Side-chain substitutions in a nanobody against a wasp lipid-recognition protein

The nanobody covers a largely hydrophobic surface, built mostly from loops and interspersed with acidic residues, on an MD-2-related lipid-recognition domain-containing protein from Vespidae. All structures and binding effects described here are computed, not measured.

Target sequence: MLLLLGLCVLRLDLVQSDLQIIIDNIDVEVDEEYFGDCEAQACENDEMIAEFSLDCKLIKTLPIDGTMKAILLGMVNGEPTEPTGIDMEMSMCQLVNDTIIGGPLFNAMKVEPKCPLEPTALQVECYNPPMDNFPDFFPPGEYKFTFDLTHDDAHLFLFEVYLTLY

Starting nanobody (VHH): QVQLQESGGGLVQPGGSLRLSCAASGFDFSAYYMYWVRQAPEKGLEWVSTIYYDGDTAYYKDSVKGRFTVSRDNAKNTLYLQMNSLKPEDAAQYYCATILNEGFPLETYRGQGTQVTVSS

Backbone model:
């Protein structure tokens, strides 16, 4: 109990880092067998924090064996070519069960996190993702973040964020 | 248990040189990118350099290009930063860092740092 309380205080101190991110653009592409009416957009704000809206419908239960990849690349001469070392692969069920990234997102969408994810609205308005685990030492500049859910080599949900770190 | 231990800091005159080392243990060093970051008093963390796992590709903050060289010895699990032509603005606590991306959440590690002081 006391150790957990101490860790919470330490985490709050670490979260006070001044990570400054502007989302410049968002693209979303989906497989229409599984998703309908998907739109995403960056939200403008005066605080240099990452905010985006997503308005999407899941219309068919996602395959339990889908693979999610998350990749961050630095932009060089307008091309996303510079690896940052953030290149992760996981199952959709790992994301649904995650309490750090997935939990807050599904809570903000008011969606029960269960695997496989069943048909539901997937909606957030100007959501600010938790940055507790995002490294705060990458150089200032332009980056592309890609979140890519695939199954049988087909993109089910491709979410691409162009952003600037300050 | 992941451990990063920096060494080689000290006091140097402007224009002088230092070589920092970072001894790593508790993870497969050769599989991950390594980073040098620094922090001066009253400032946030500032990225200095990145080196790929193979040791052949490196990137630098513009203000240190041509003066600093990052390298790694994967057989010794050691990261290095050769700092030449040091300036007063280079004075800071220097940290090595890594990101382990074997699952959610990302695990970011850095050592306790080593102090570089440049006296005018």
């Amino acid at each position: 109990m006391l150790l957990l309380l101490g860790l919470c205080v330490l985490r709050l101190d670490l979260v006070q880092s001044d990570l400054q991110i502007i989302i410049d653009n968002i693209d979303v592409e989906v497989d229409e067998e599984y998703f309908g009416d998907c739109e995403a957009q960056a939200c403008e704000n005066d605080e240099m924090i990452a905010e985006f809206s997503l308005d999407c419908k899941l219309i068919k239960t996602l395959p339990i064996d889908g693979t999610m990849k998350a990749i961050l690349l630095g932009m060089v001469n307008g091309e996303p070519t510079e690896p940052t070392g953030i290149d992760m692969e996981m199952s959709m069920c790992q994301l649904v069960n995650d309490t750090i990234i997935g939990g807050p997102l599904f809570n903000a969408m008011k969606v029960e996190p269960k695997c496989p994810l069943e048909p539901t609205a997937l909606q957030v308005e100007c959501y600010n993702p938790p940055m507790d685990n995002f490294p705060d030492f990458f150089p200032p500049g332009e980056y592309k973040f890609t979140f890519d859910l695939t199954h049988d080599d087909a993109h089910l949900f491709l979410f691409e964020v162009y952003l600037t770190l300050y | 248990q992941v451990q990063l231990q920096e060494s080689g800091g000290g006091l140097v005159q402007p224009g002088g040189s230092l070589r920092l080392s970072c001894a790593a243990s508790g993870f497969d060093f050769s599989a991950y990118y390594m980073y040098w970051v620094r922090q001066a008093p009253e400032k946030g963390l500032e990225w200095v350099s990145t080196i790929y796992y193979d040791g052949d590709t490196a990137y630098y903050k513009d203000s240190v290009k041509g003066r600093f060289t990052v390298s790694r010895d994967n057989a010794k699990n050691t990261l290095y930063l050769q700092m030449n032509s040091l300036k007063p603005e280079d004075a800071a606590q220097y940290y090595c860092a890594t990101i382990l991306n074997e699952g959610f959440p990302l695990e970011t590690y850095r050592g306790q740092g080593t102090q570089v002081t440049v006296s005018s």

Numbering is sequential along each chain and follows no antibody scheme. In the starting model, binder Tyr33 and Tyr35 (CDR1) and Tyr52 and Tyr59 (CDR2) lie along target Glu82 to Gly85. CDR3 reaches the region around target Met88 and joins Tyr35 and framework Val37 around target Phe137. Each variant is compared with the parent sequence, the best design at that point.

(1) By the model's reckoning, the Y33L, Y35I, A97V, T108L variant is a weaker binder than the parent sequence. In the parent, binder Tyr33 covers target Pro83 to Gly85, Tyr35 hydrogen-bonds to the backbone of target Thr84, and Tyr35, Ala97 and Thr108 meet target Phe137. Isoleucine cannot supply that hydrogen bond, but the variant has no reliable pose, and the four effects cannot be separated.

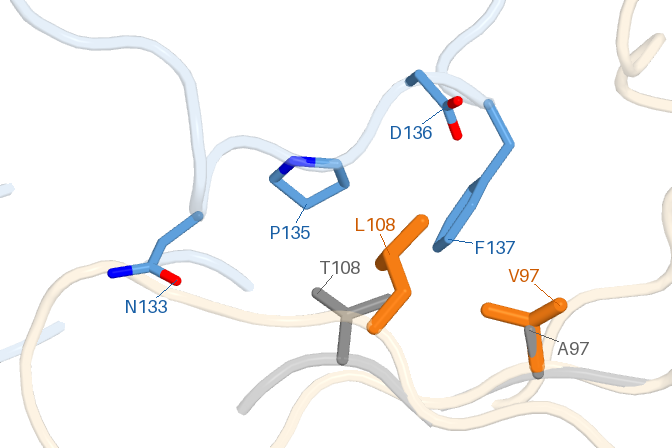
T108L and A97V overlaid on the parent pose near target Pro135 and Phe137, with old side chains gray, new ones orange and target residues blue. Each close-up shows one of several predicted models, with close polar atoms joined by dashes; the text goes by what most predictions agree on, which may be fewer bonds.

(2) The predicted effect of L106S is unfavorable for binding. Leu106 in CDR3 rests against target Ile86 and Met88. Although the variant cannot be placed with confidence, a small, polar serine probably leaves these nonpolar side chains poorly covered.

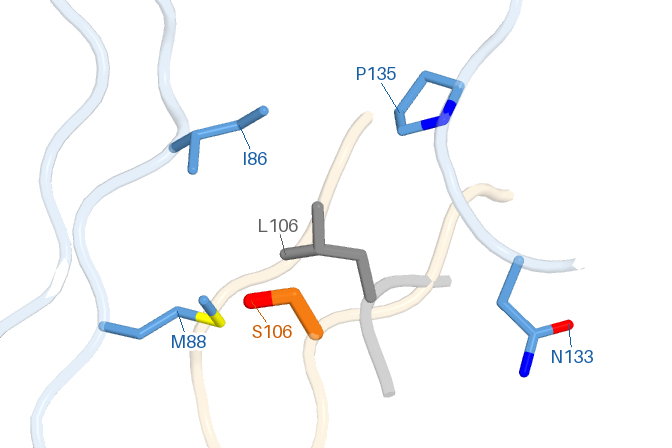
L106S beside target Ile86 and Met88.

(3) Together, Y59D, F104I and T108G leave the nanobody a weaker predicted binder, with an uncertain pose. In the parent, binder Tyr59 lies against target Glu82, Phe104 against a patch including target Met88, Met90 and Ile101, and Thr108 against target Phe137. Charge repulsion between aspartate and Glu82 could contribute, as could reduced packing at the other two sites.

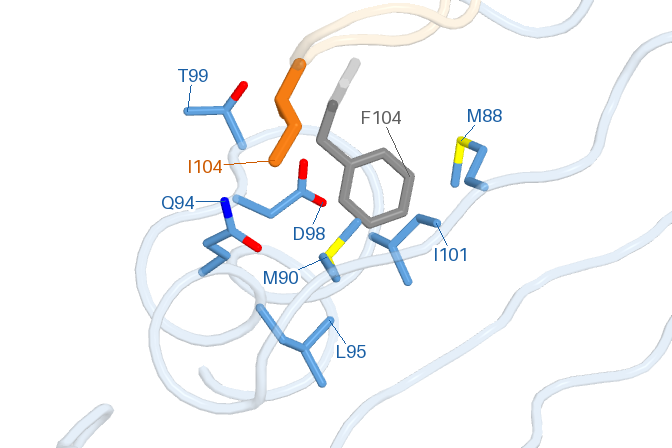
F104I among target Met88, Met90, Leu95 and Ile101.

(4) If Y52F and P105L are applied, predicted binding rises sharply, and this variant becomes the parent sequence. The contacts do not explain the gain. Binder residue 52 loses steady contact with target Pro83, Leu105 only grazes target Ile100 and Asn133 where proline packed, and binder Asn101 loses its hydrogen bond to the backbone of target Gly85. Removing proline may let CDR3 settle differently, but neither substitution is tested alone.

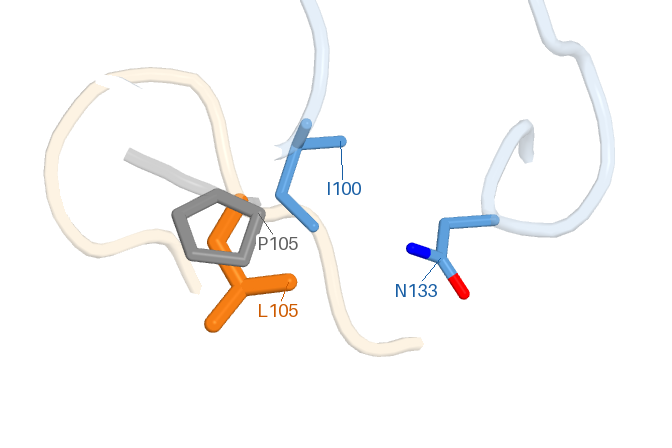
P105L beside target Ile100 and Asn133.

(5) Carrying D56S, the binder is expected to attach more firmly, and the substitution is kept. Neither side chain at this CDR2 position makes lasting contact with the target. Removing a negative charge may help at a distance against an acidic partner.

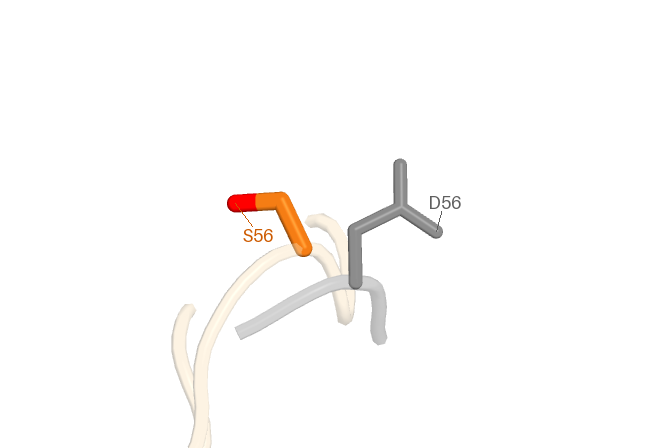
D56S, with no target residue close enough to be drawn.

(6) The model rates the F52Y, S56D, N101F, L106F variant a weaker binder than the parent sequence. In CDR3, Phe101 keeps the asparagine's contact with target Met88 and adds Ile86, while Phe106 keeps Met88 but trades Ile86 for target Asn133 to Pro135. Binder Phe52 touches target Pro83 in the current parent, whereas Tyr52 does not. The variant also undoes the helpful D56S, so the new rings need not be responsible.

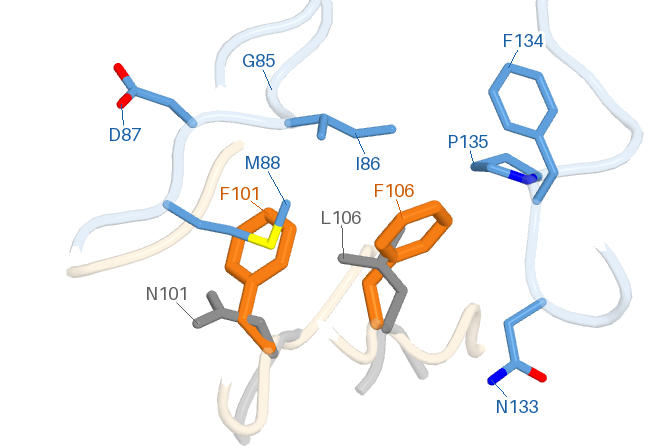
L106F and N101F near target Ile86, Met88 and Asn133 to Pro135.

(7) The computed effect of A97I, I99L, F104T and L106G is strongly unfavorable, and no dependable pose emerges. In the parent, binder Ala97 and Ile99 meet target Phe137, Phe104 meets target Met90, Leu95 and Ile101, and Leu106 covers target Ile86 and Met88. Threonine and glycine remove much of this nonpolar CDR3 surface, a plausible cause given the result for L106S.

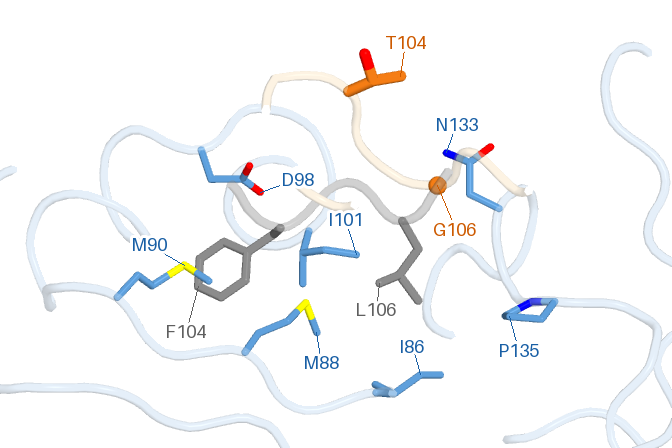
F104T and L106G overlaid on the parent pose near target Ile86, Met88, Met90 and Ile101.

(8) D28T leaves the nanobody an about equally good binder in the model, and it is not adopted. Neither residue at this CDR1 position steadily engages the target, and binder Leu105 loses contact with target Asn133 at no evident cost. Removing a negative charge therefore does not help everywhere.

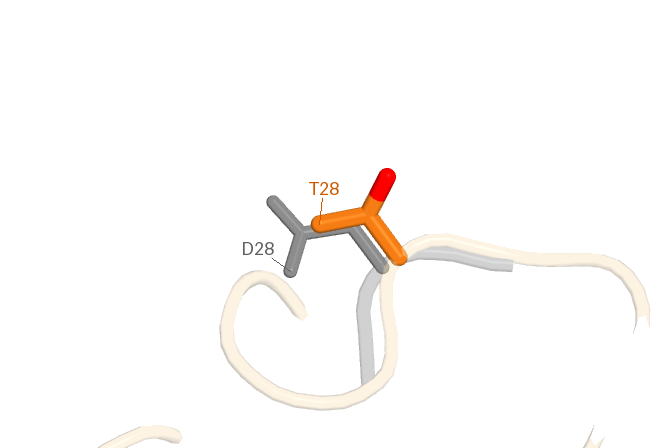
D28T, with no target residue within drawing distance.

(9) If Y33N, Y59L, I99L and F104Y are introduced, predicted binding falls steeply. Binder Asn33 only skims the stretch that tyrosine covered, and Leu59 releases target Glu82 and Pro83. Tyr104 touches target Met90 and Gln94 but leaves Leu95, Asp98 and Ile101, perhaps because its hydroxyl suits that mostly nonpolar patch poorly. The pose shifts, and new contacts, including those of binder Leu99 with target Gly85 and Ile86, do not compensate.

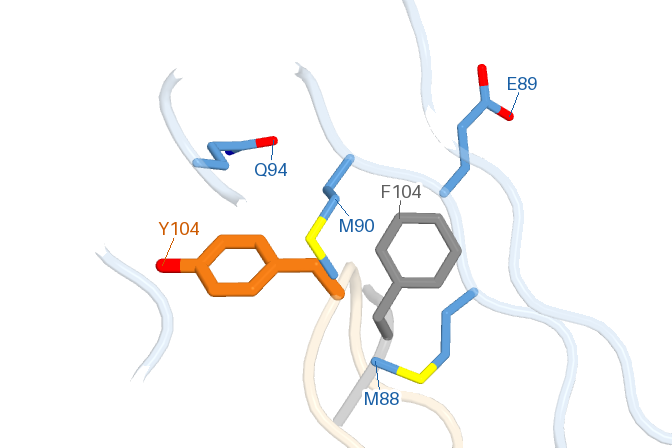
F104Y near target Met90 and Gln94, with the parent overlaid on the variant's pose.

(10) With Y33W, the binder is predicted to attach far less firmly. Binder Tyr33 lies on target Pro83, Thr84 and Gly85, where a flat ring can approach the backbone closely. The larger indole may not fit, although the model offers no trustworthy pose to confirm this. Aromatic character alone appears insufficient here.

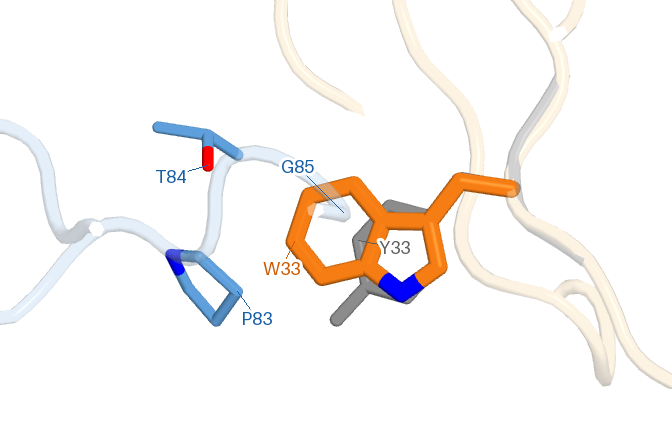
Y33W overlaid on the parent pose beside target Pro83, Thr84 and Gly85.

(11) By the model's estimate, the A31S, T57D, Y59N variant is a stronger binder, and it becomes the parent sequence. Binder Asn59 retains the tyrosine's contact with target Glu82 but not with Pro83, while positions 31 and 57 have no stable contact before or after. These contacts leave the gain unexplained, and it comes despite an added negative charge.

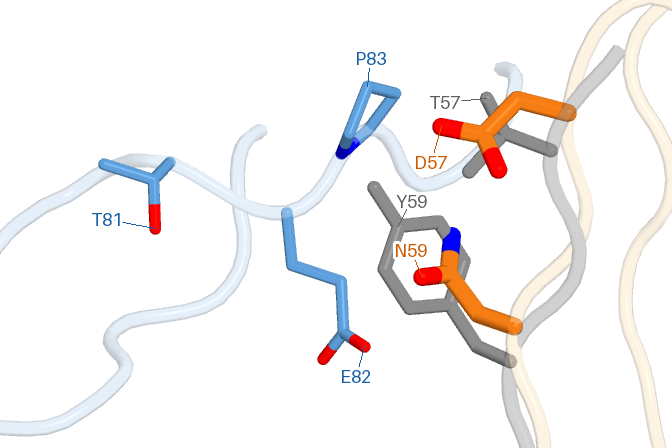
Y59N and T57D with target Thr81, Glu82 and Pro83.

(12) The modelled effect of Y33T, F52Y, F104V and L105Y is highly unfavorable. In this parent, binder Phe104 nestles among target Met68, Ala70, Met88, Met90, Leu95, Ile101 and Phe147, of which valine reaches only Met90. Tyr105 keeps target Ile100 but loses Asn133. The binder shifts, setting Tyr52 against target Glu82 and Pro83 and forming hydrogen bonds from Thr33 to the Pro83 backbone and from Asn59 to Glu82. These apparently cannot replace the lost hydrophobic packing.

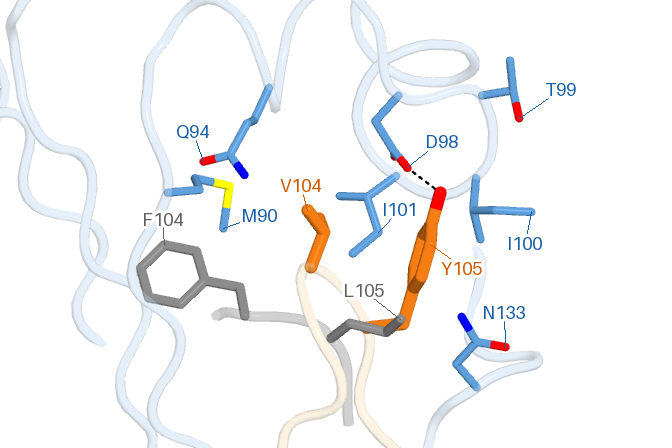
F104V and L105Y near target Met90, Ile100 and Ile101, with the parent overlaid on the variant's pose.

(13) F52Y, N59Y and L105G leave the nanobody a much weaker predicted binder. Contact with target Pro83 is lost at binder position 52 and regained at 59. Where Leu105 rested on target Ile100 and Asn133, glycine merely brushes Asp98 and Ile100. Lost packing and a more flexible CDR3 are plausible causes, though F52Y may contribute.

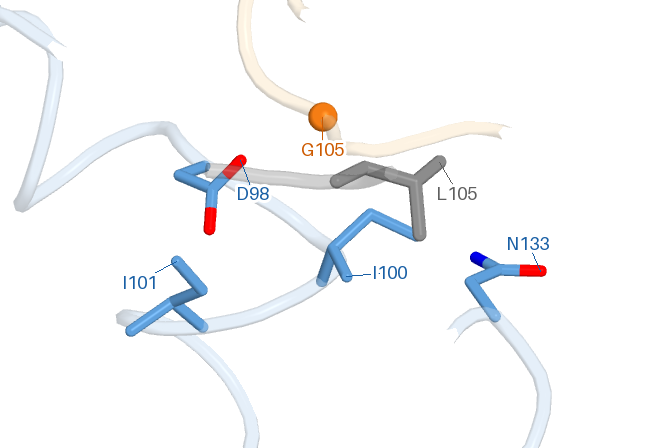
L105G near target Asp98, Ile100 and Asn133.

(14) If I99Y and G103F are applied, computed binding drops greatly, and the pose becomes uncertain. In the parent, binder Ile99 fits against target Pro135, Phe137 and Phe138, and Gly103 lightly touches target Met88 and Met90. Either new ring could crowd the interface, and replacing glycine may also restrict the loop's conformation.

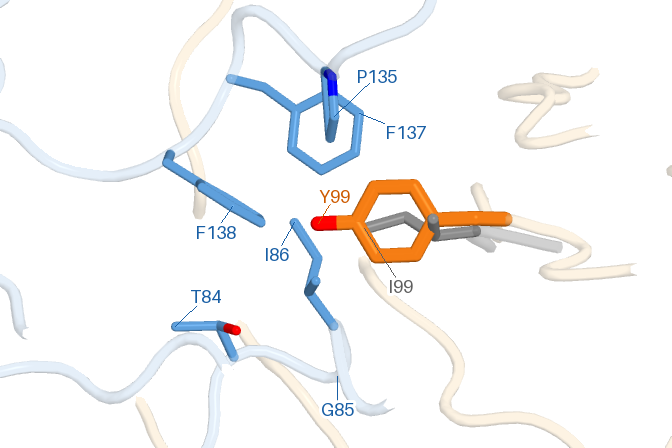
I99Y among target Ile86, Pro135, Phe137 and Phe138.

(15) Carrying Y33G, N59Y, F104L and L106F, the binder is expected to attach much less firmly, and it cannot be positioned reliably. Glycine removes the ring that covers target Pro83 and Gly85, a likely cost given the sensitivity of position 33. The other substitutions alter residues facing target Glu82, the Met90 pocket and Ile86, respectively, and their shares are unresolved.

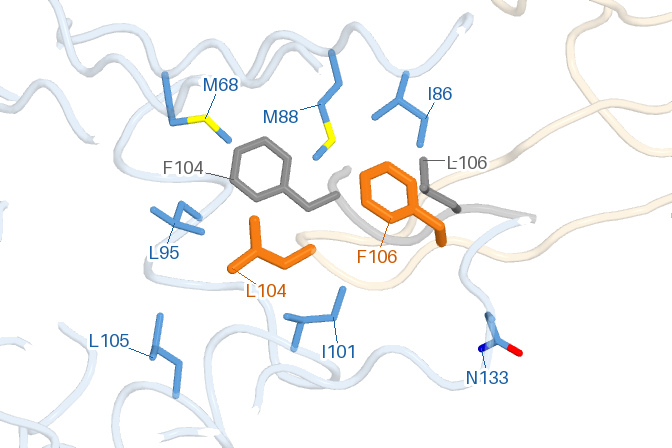
F104L and L106F near target Ile86, Met88, Leu95 and Ile101.

(16) The model judges the Y53K, N59Y, E102F, F104L variant a stronger binder than the parent sequence, and it is retained. Binder Tyr59 adds target Pro83 to its Glu82 contact, and binder Glu107 gains a hydrogen bond to target Asn133. Leu104 touches target Met90, Asp98 and Ile101, reaching less of the pocket than phenylalanine. Positions 53 and 102 have no steady contact before or after, but both substitutions make the binder less negative, which may suit the acidic target. N59Y and F104L also occur in variant 15, pointing to Y33G or L106F as the likelier liability there.

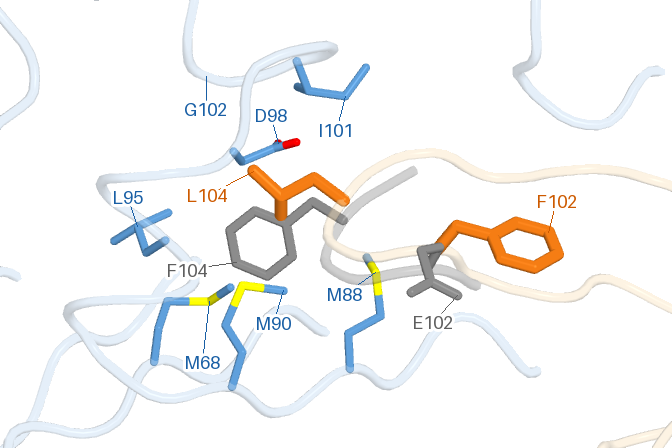
F104L and E102F with target Met90, Asp98 and Ile101.

Variant 16 is the best design overall, with a confidently modelled interface and far stronger predicted binding than the starting nanobody. It carries A31S, Y52F, Y53K, D56S, T57D, E102F, F104L and P105L.

Final sequence: QVQLQESGGGLVQPGGSLRLSCAASGFDFSSYYMYWVRQAPEKGLEWVSTIFKDGSDAYYKDSVKGRFTVSRDNAKNTLYLQMNSLKPEDAAQYYCATILNFGLLLETYRGQGTQVTVSS

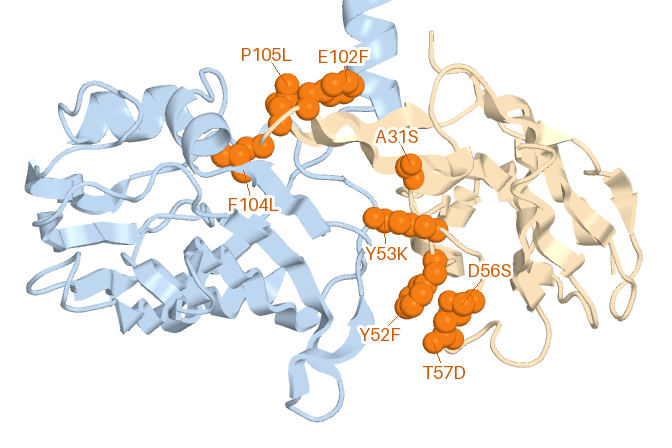
The final complex, with the target pale blue, the binder pale orange and side chains that differ from the start shown as orange spheres.

The predictions favor a binder that lays aromatic side chains along target Glu82 to Gly85. Tyr33 is preferred, since every variant replacing it fares worse, and Tyr35 supplies a hydrogen bond to the target backbone. Phenylalanine is retained at binder position 52, though never tested alone, and position 59 accepts tyrosine or asparagine. Around target Phe137, the favored designs keep binder Val37, Trp47, Ala97, Ile99 and Thr108.

In CDR3, the predictions favor substantial nonpolar side chains: phenylalanine or leucine at 104 against target Met90 and Ile101, leucine at 105 against target Ile100, and leucine at 106 against target Ile86 and Met88. Outside the direct contacts, serine is preferred to aspartate at 56. The clearest things to avoid are tryptophan at 33 and serine at 106. Combined substitutions also argue, less directly, against small or polar residues at 104 and 105 and bulky rings at 99 or 103.